Mutational analysis of a minibinder against DOPA 4,5-dioxygenase

The target is a bacterial DOPA 4,5-dioxygenase. The site spans several of its strands, the surrounding loops and a helical segment near its C-terminus.

Target sequence: MNNQKTPVNIHDYYHAHVYFDQETLEFAKDLCIKAGDLFSLKVGRVHQKPIGPHPKWSCQITFSSNNFDQLIPWLEDNRQGLSVLVHGLTGDNLQDHTEYAYWLGSDVELSLAMFQP

Starting binder, 63 residues: NIYTRAELERMQREFIAREFRKHYAPVAADEAGAGSRAGLDALFERLSDLQEDFWEWIYDQQQ

Modelled complex:
Amino acid sequence: MNNQKTPVNIHDYYHAHVYFDQETLEFAKDLCIKAGDLFSLKVGRVHQKPIGPHPKWSCQITFSSNNFDQLIPWLEDNRQGLSVLVHGLTGDNLQDHTEYAYWLGSDVELSLAMFQP
Amino acid sequence: NIYTRAELERMQREFIAREFRKHYAPVAADEAGAGSRAGLDALFERLSDLQEDFWEWIYDQQQ
Repeated sequence: MNNQKTPVNIHDYYHAHVYFDQETLEFAKDLCIKAGDLFSLKVGRVHQKPIGPHPKWSCQITFSSNNFDQLIPWLEDNRQGLSVLVHGLTGDNLQDHTEYAYWLGSDVELSLAMFQP
Repeated sequence: NIYTRAELERMQREFIAREFRKHYAPVAADEAGAGSRAGLDALFERLSDLQEDFWEWIYDQQQ
């Protein structure tokens, strides 16, 4: 079943999470640094461990609705084979990582049990 | 899962509140700072940093 949604700019604030592994670590790090530099965005830590809902290694980019129309196409054009989660920040963790979540590339099964009622 | 949703939400709120007061004094000194787009952008960036801190702390507790 194909449930992939197209990203829609309906929130004020977002995270993008770039997923990677040991082989793609340096590429992912460089991608996030470039995005942060190009669009003046806050880039989080390069996590070489599964934290929170993220079952793979990841790096986070924080951005707003003002950056969406430039950042998302740029990520699509530059991520190559990496999966990227894009989600809204509304204060509801479960909703943010399900209903308000979008994928660039292949879906990754998130660790969401901690957010279930 | 070793924590329920309610426990995690409470732990996250308490963690963020404590670290915010300790390291990121309130930036809303006036209406322009608190209600401006730049002020809100900065607030979400700080909350994002603290959320990362919280999730790393949770990971460390499970090691």

The binder has two helices. The second makes most of the starting interface, running from target Y13 past the basic target residues K42 and R45 to a nonpolar patch around target I51, P53 and F115. Target residues are labelled as such throughout, and all others belong to the binder. Every structure and binding outcome here is computed, not measured.

1. The F20->R + F44->I + W55->F mutant is predicted to bind better than the starting design. F55 keeps the tryptophan's contacts with target I51, G52, P53 and F115 and adds target M114. I44 holds target Y13 but loses target L89, and R20 grazes target T90. The smaller ring at 55 may fit the nonpolar patch better, but no mutation can be credited alone. All three are carried forward.

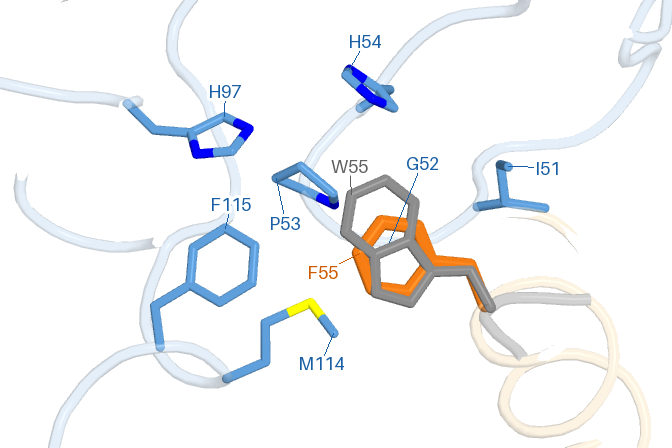
W55->F beside target I51, G52, P53, M114 and F115, with the old side chain gray, the new one orange and target residues blue. Dashes in these pictures mark polar contacts in a single prediction; the text goes by what most predictions agree on, which may be fewer bonds.

2. The computed consequence of L50->A is stronger binding. Neither side chain at this second-helix position has a lasting target contact, so the effect is probably indirect. On the first helix, Q12 now meets target M114, I16 meets target F115, and E19 hydrogen-bonds to target N93, suggesting that the smaller residue lets the helices settle differently. A50 is kept.

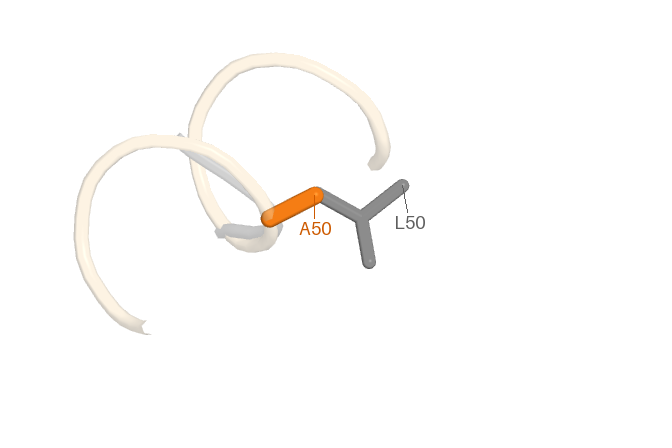
L50->A, with no target residue near enough to draw.

3. When I16->F is modelled, the complex is destabilized. Isoleucine rests against target F115, whereas phenylalanine only brushes target N93. E19 loses its hydrogen bond and Y24 leaves target L89, so in this background the larger side chain may unseat the first helix.

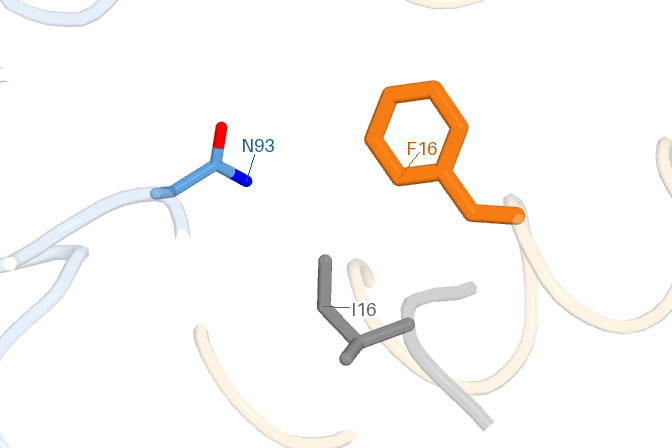
I16->F near target N93, with the old binder laid onto the new pose.

4. Y59->H is predicted to be an affinity-reducing change. Near the end of the second helix, tyrosine lies across target K49, P50 and I51. Histidine stays against target K49 and I51 but exchanges the proline packing for a hydrogen bond to its backbone. Y24 also loses target L89 and T90, so the cost need not be local.

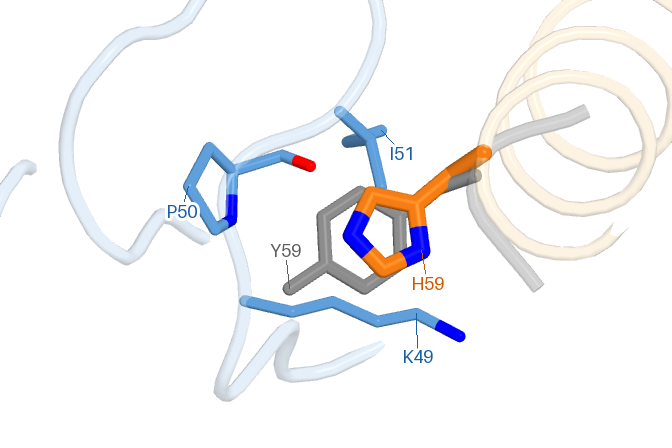
Y59->H beside target K49, P50 and I51.

5. Compared with the best design so far, E19->Q + I44->F + D49->S + F55->Y shows a loss of predicted affinity. The binder shifts, and Q19 bonds to target D12 in place of target N93. F44 and Y55 both touch more of the target, but S49 gives up the salt bridge to target K42, and Q12 and I16 leave target M114 and F115. The extra aromatic contact apparently does not offset these losses.

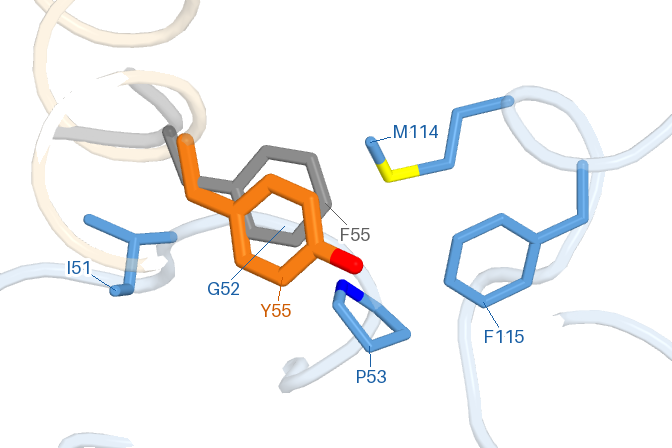
F55->Y beside target I51, G52, P53, M114 and F115.

6. With E19->Q + D49->S + Q62->E, predicted binding goes down. Replacing the two carboxylates again removes the hydrogen bond to target N93 and the salt bridge to target K42, while position 62 stays off the interface. The overlap with mutant 5 implicates the shared pair without separating its members.

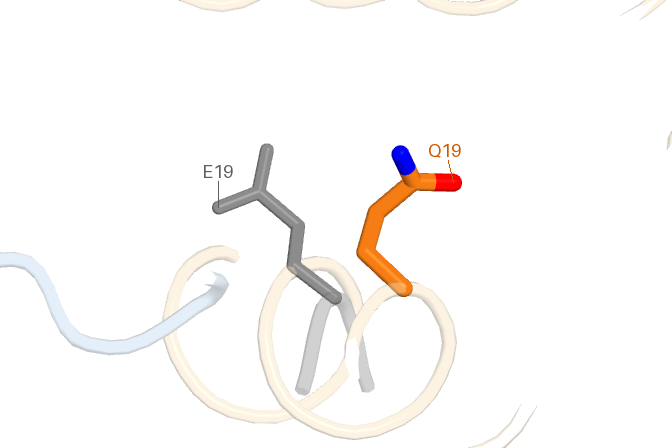
E19->Q, with the old binder laid onto the new pose and no target residue near enough to draw.

7. The R20->T mutant is predicted to be a poorer binder. In the best design so far, R20 forms a salt bridge with target D92. The short, neutral threonine instead hydrogen-bonds to target N93, which E19 releases. The exchange appears to cost a charge pair for little return.

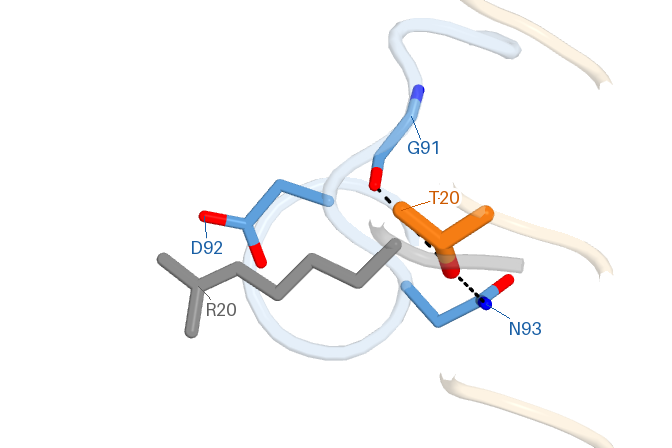
R20->T beside target G91, D92 and N93.

8. The modelled consequence of Q12->M is weakened binding. Glutamine lies against target M114, but methionine, although more hydrophobic, finds no stable partner. I16, E19 and Y24 also lose contacts, suggesting a looser first helix that the new bonds from D49 to target R45 do not make up for.

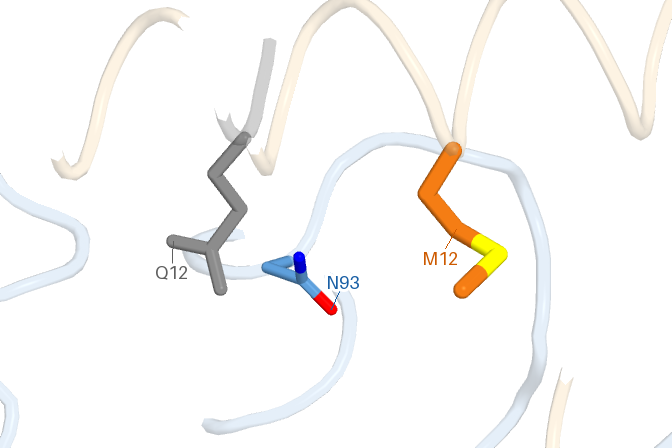
Q12->M near target N93, with the old binder laid onto the new pose.

9. When I16->F + D30->H + E31->Q + Y59->H is modelled, the complex is stabilized. D30 and E31 have no lasting target contact, whereas H30 hydrogen-bonds to target D12 and Q31 rests against it. F16 now covers target M114 and F115, and H59 keeps target K49 and I51. Since I16->F and Y59->H each fare worse alone, removing two negative charges near target D12 is a plausible source of the gain, though the mutations may depend on one another. All four are carried forward.

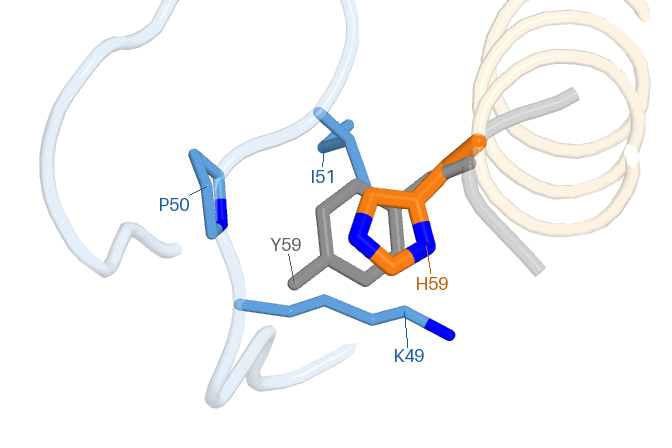
Y59->H with target K49, P50 and I51.

10. A32->S + D49->A + D53->S is predicted to reduce affinity sharply. Position 32 is off the interface before and after. D49 loses its backbone hydrogen bond to target R45 on becoming alanine, and S53 cannot replace the salt bridge from D53 to the same arginine. Less negative charge beside this basic loop is the likeliest explanation.

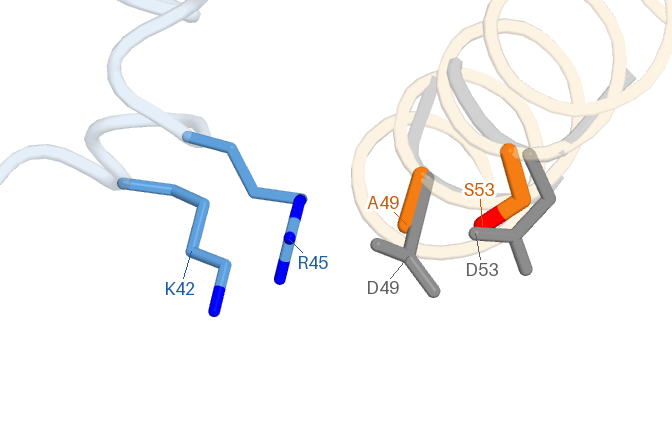
D49->A + D53->S near target K42 and R45.

11. Against the best design so far, R13->Q + E45->R + F55->T shows a large loss of predicted affinity. The mutant cannot be placed reliably, so its contacts are unknown. R13 only grazes target P117, making the other mutations likelier causes: arginine puts a positive charge where E45 meets target K42, and threonine removes the ring that covers the nonpolar patch.

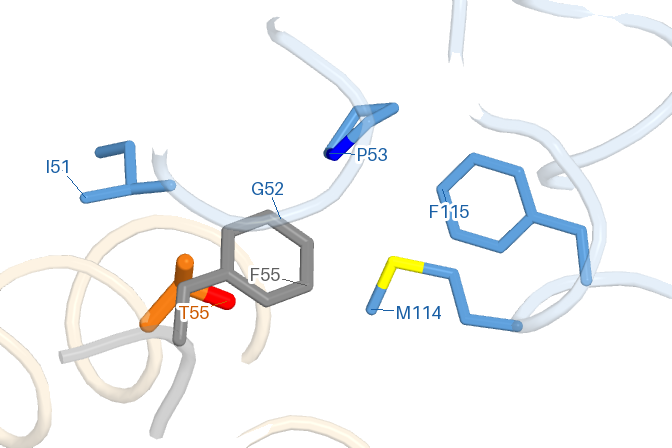
F55->T with target I51, G52, P53, M114 and F115.

12. With R20->N + D41->I + E52->Q, predicted binding falls steeply, and no dependable arrangement of the complex emerges. Beforehand, R20 touches target G91, D41 hydrogen-bonds to target Y13, and E52 forms a salt bridge with target R45 and a hydrogen bond with target H47. Isoleucine lacks a polar side chain and glutamine lacks the charge, so separate anchors may fail together.

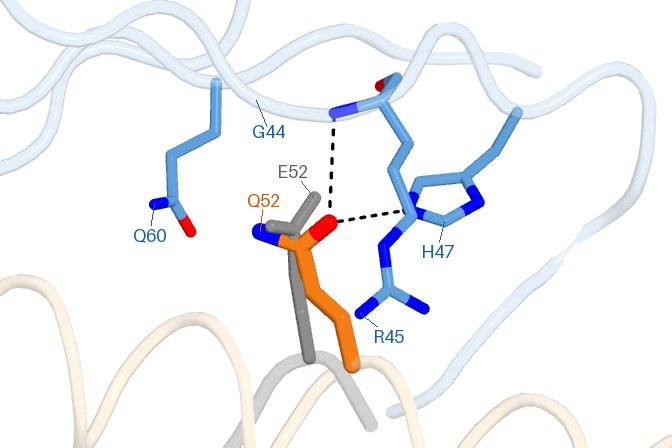
E52->Q with target G44, R45, H47 and Q60.

13. The Q12->N + R37->H + D53->L + D60->S mutant is predicted to be a much poorer binder. From the loop between the helices, R37 hydrogen-bonds to target Y13, S64 and S65, whereas the shorter histidine hardly reaches target Y13. L53 still touches target R45 but cannot pair with its charge. N12 leaves target M114, and S60 loses a marginal contact with target K49. Several losses probably add up.

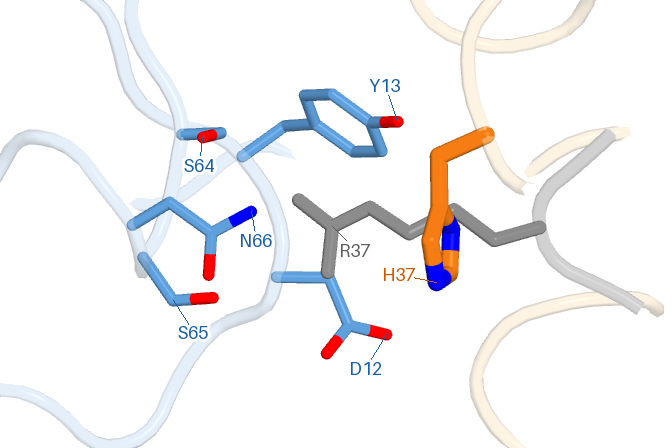
R37->H near target Y13, S64 and S65.

14. The computed consequence of R20->T + D41->V + H59->D is much weaker binding. D59 gains a salt bridge with target K49 but loses target I51. V41 forfeits the hydrogen bonds to target Y13, R37 releases that tyrosine too, and T20 leaves target G91. The new charge pair seems insufficient to cover these losses.

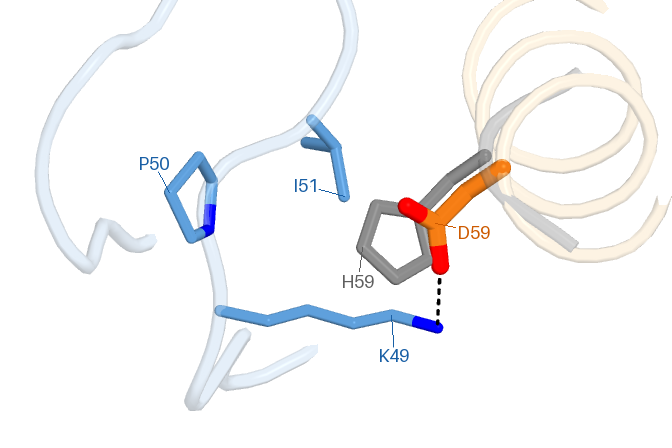
H59->D beside target K49, P50 and I51.

15. When F16->L + E52->Q + H59->A is modelled, the complex is destabilized. L16 retains target M114 and F115, while A59 loses target I51. Q52 keeps the hydrogen bond to the backbone of target R45, but not the salt bridge or the hydrogen bond to target H47. The interface thus survives with glutamine here, although the charged glutamate appears to suit it better.

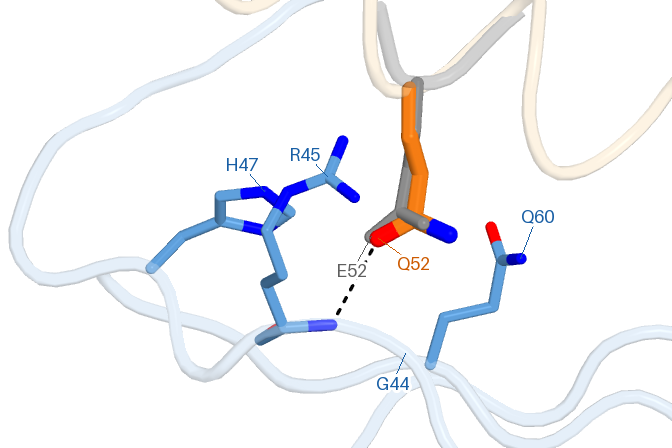
E52->Q beside target G44, R45, H47 and Q60.

16. Q31->V + E45->G + D60->T is predicted to be a strongly affinity-reducing change. V31 and G45 keep only faint contact with target D12 and K42, respectively, and T60 has none. Polar contacts are gained elsewhere, so the interface alone does not explain the size of the drop. Glycine and the beta-branched valine and threonine may weaken the helices.

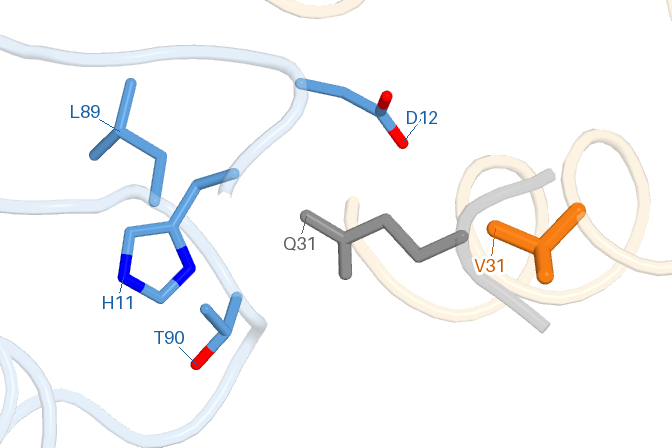
Q31->V near target H11, D12, L89 and T90.

17. Relative to the best design so far, Y24->K + E45->D + S48->N + E52->L shows a large loss of predicted affinity, with no trustworthy placement on the target. The mutations remove the ring lying on target L89, T90 and G91, shorten the acid beside target K42, enlarge the serine bonded to target H15, and put a hydrocarbon where E52 engages target R45 and H47. Any of these could contribute.

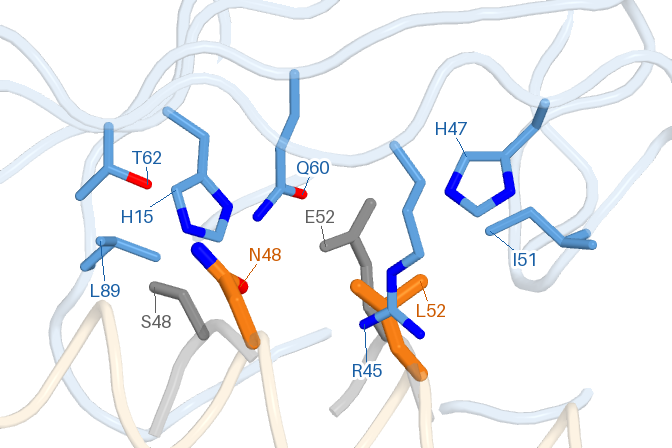
E52->L + S48->N near target H15, R45 and H47, with the mutant laid onto the earlier design's pose.

18. With F16->R + Y24->F + H30->D + F55->W, predicted binding drops markedly. W55 touches the same target residues as F55, but all three first-helix positions lose their contacts, which points to that helix. Arginine is a poor chemical match for target M114 and F115, F24 lacks the tyrosine hydroxyl, and D30 restores a negative charge near target D12.

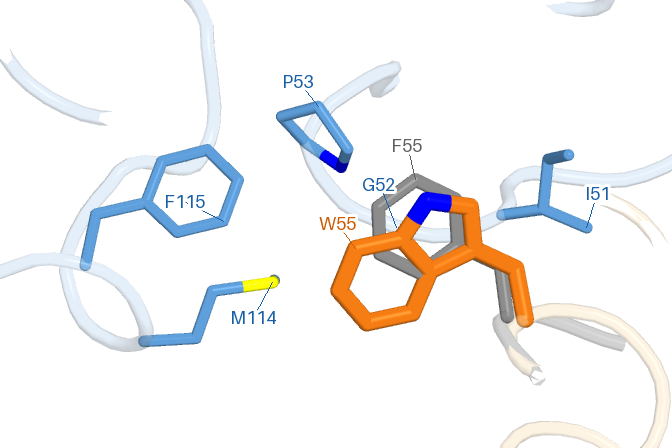
F55->W beside target I51, G52, P53, M114 and F115.

19. The E19->L + R20->K + E45->I mutant is predicted to be a severely impaired binder. L19 cannot hydrogen-bond to target N93 through its side chain, Q51 loses its bond there as well, and K20 only skims target G91. I45 touches target K42 and T62 but offers the lysine no opposite charge. Nonpolar contact seems a poor substitute for these polar partners.

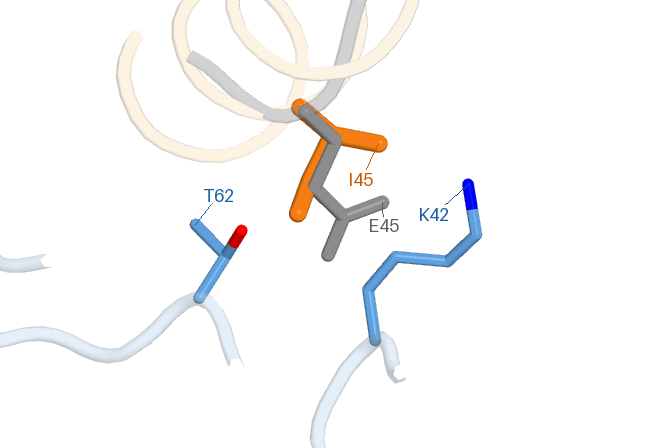
E45->I beside target K42 and T62.

The best design overall is mutant 9, which carries I16->F + F20->R + D30->H + E31->Q + F44->I + L50->A + W55->F + Y59->H. It is predicted to bind far better than the starting design, and its interface is modelled with confidence.

Final sequence: NIYTRAELERMQREFFARERRKHYAPVAAHQAGAGSRAGLDALIERLSDAQEDFFEWIHDQQQ

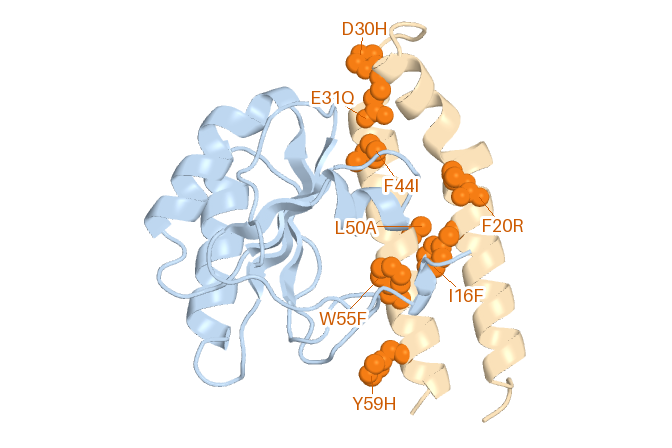
The final complex, with the target pale blue, the binder pale orange and side chains that differ from the start as orange spheres.

The predictions favor an acidic face on the second helix, with E45 beside target K42 and D49, E52, D53 and E56 around target R45. E52 and E56 also bond to target H47, and the small S48 bonds to target H15. At one end of this face, R37 and D41 hydrogen-bond to target Y13 while the aliphatic L40 and I44 lie against it. At the other, F55 covers the nonpolar patch and a ring at 59 reaches target K49 and I51.

On the first helix, they favor Q12 and a hydrophobic residue at 16 against the target M114 and F115 patch, with E19, R20 and Y24 along target L89 to N93, and non-acidic polar residues at 30 and 31 near target D12. Alanine is preferred to leucine at 50, away from the interface.

They disfavor removing the interface acids, shortening R20 or R37, placing like charges opposite target D12 or K42, and introducing poor helix formers. Most of these preferences are inferred from combined mutations, and background matters: F16 and H59 are each disfavored alone, yet both belong to the design predicted to bind best.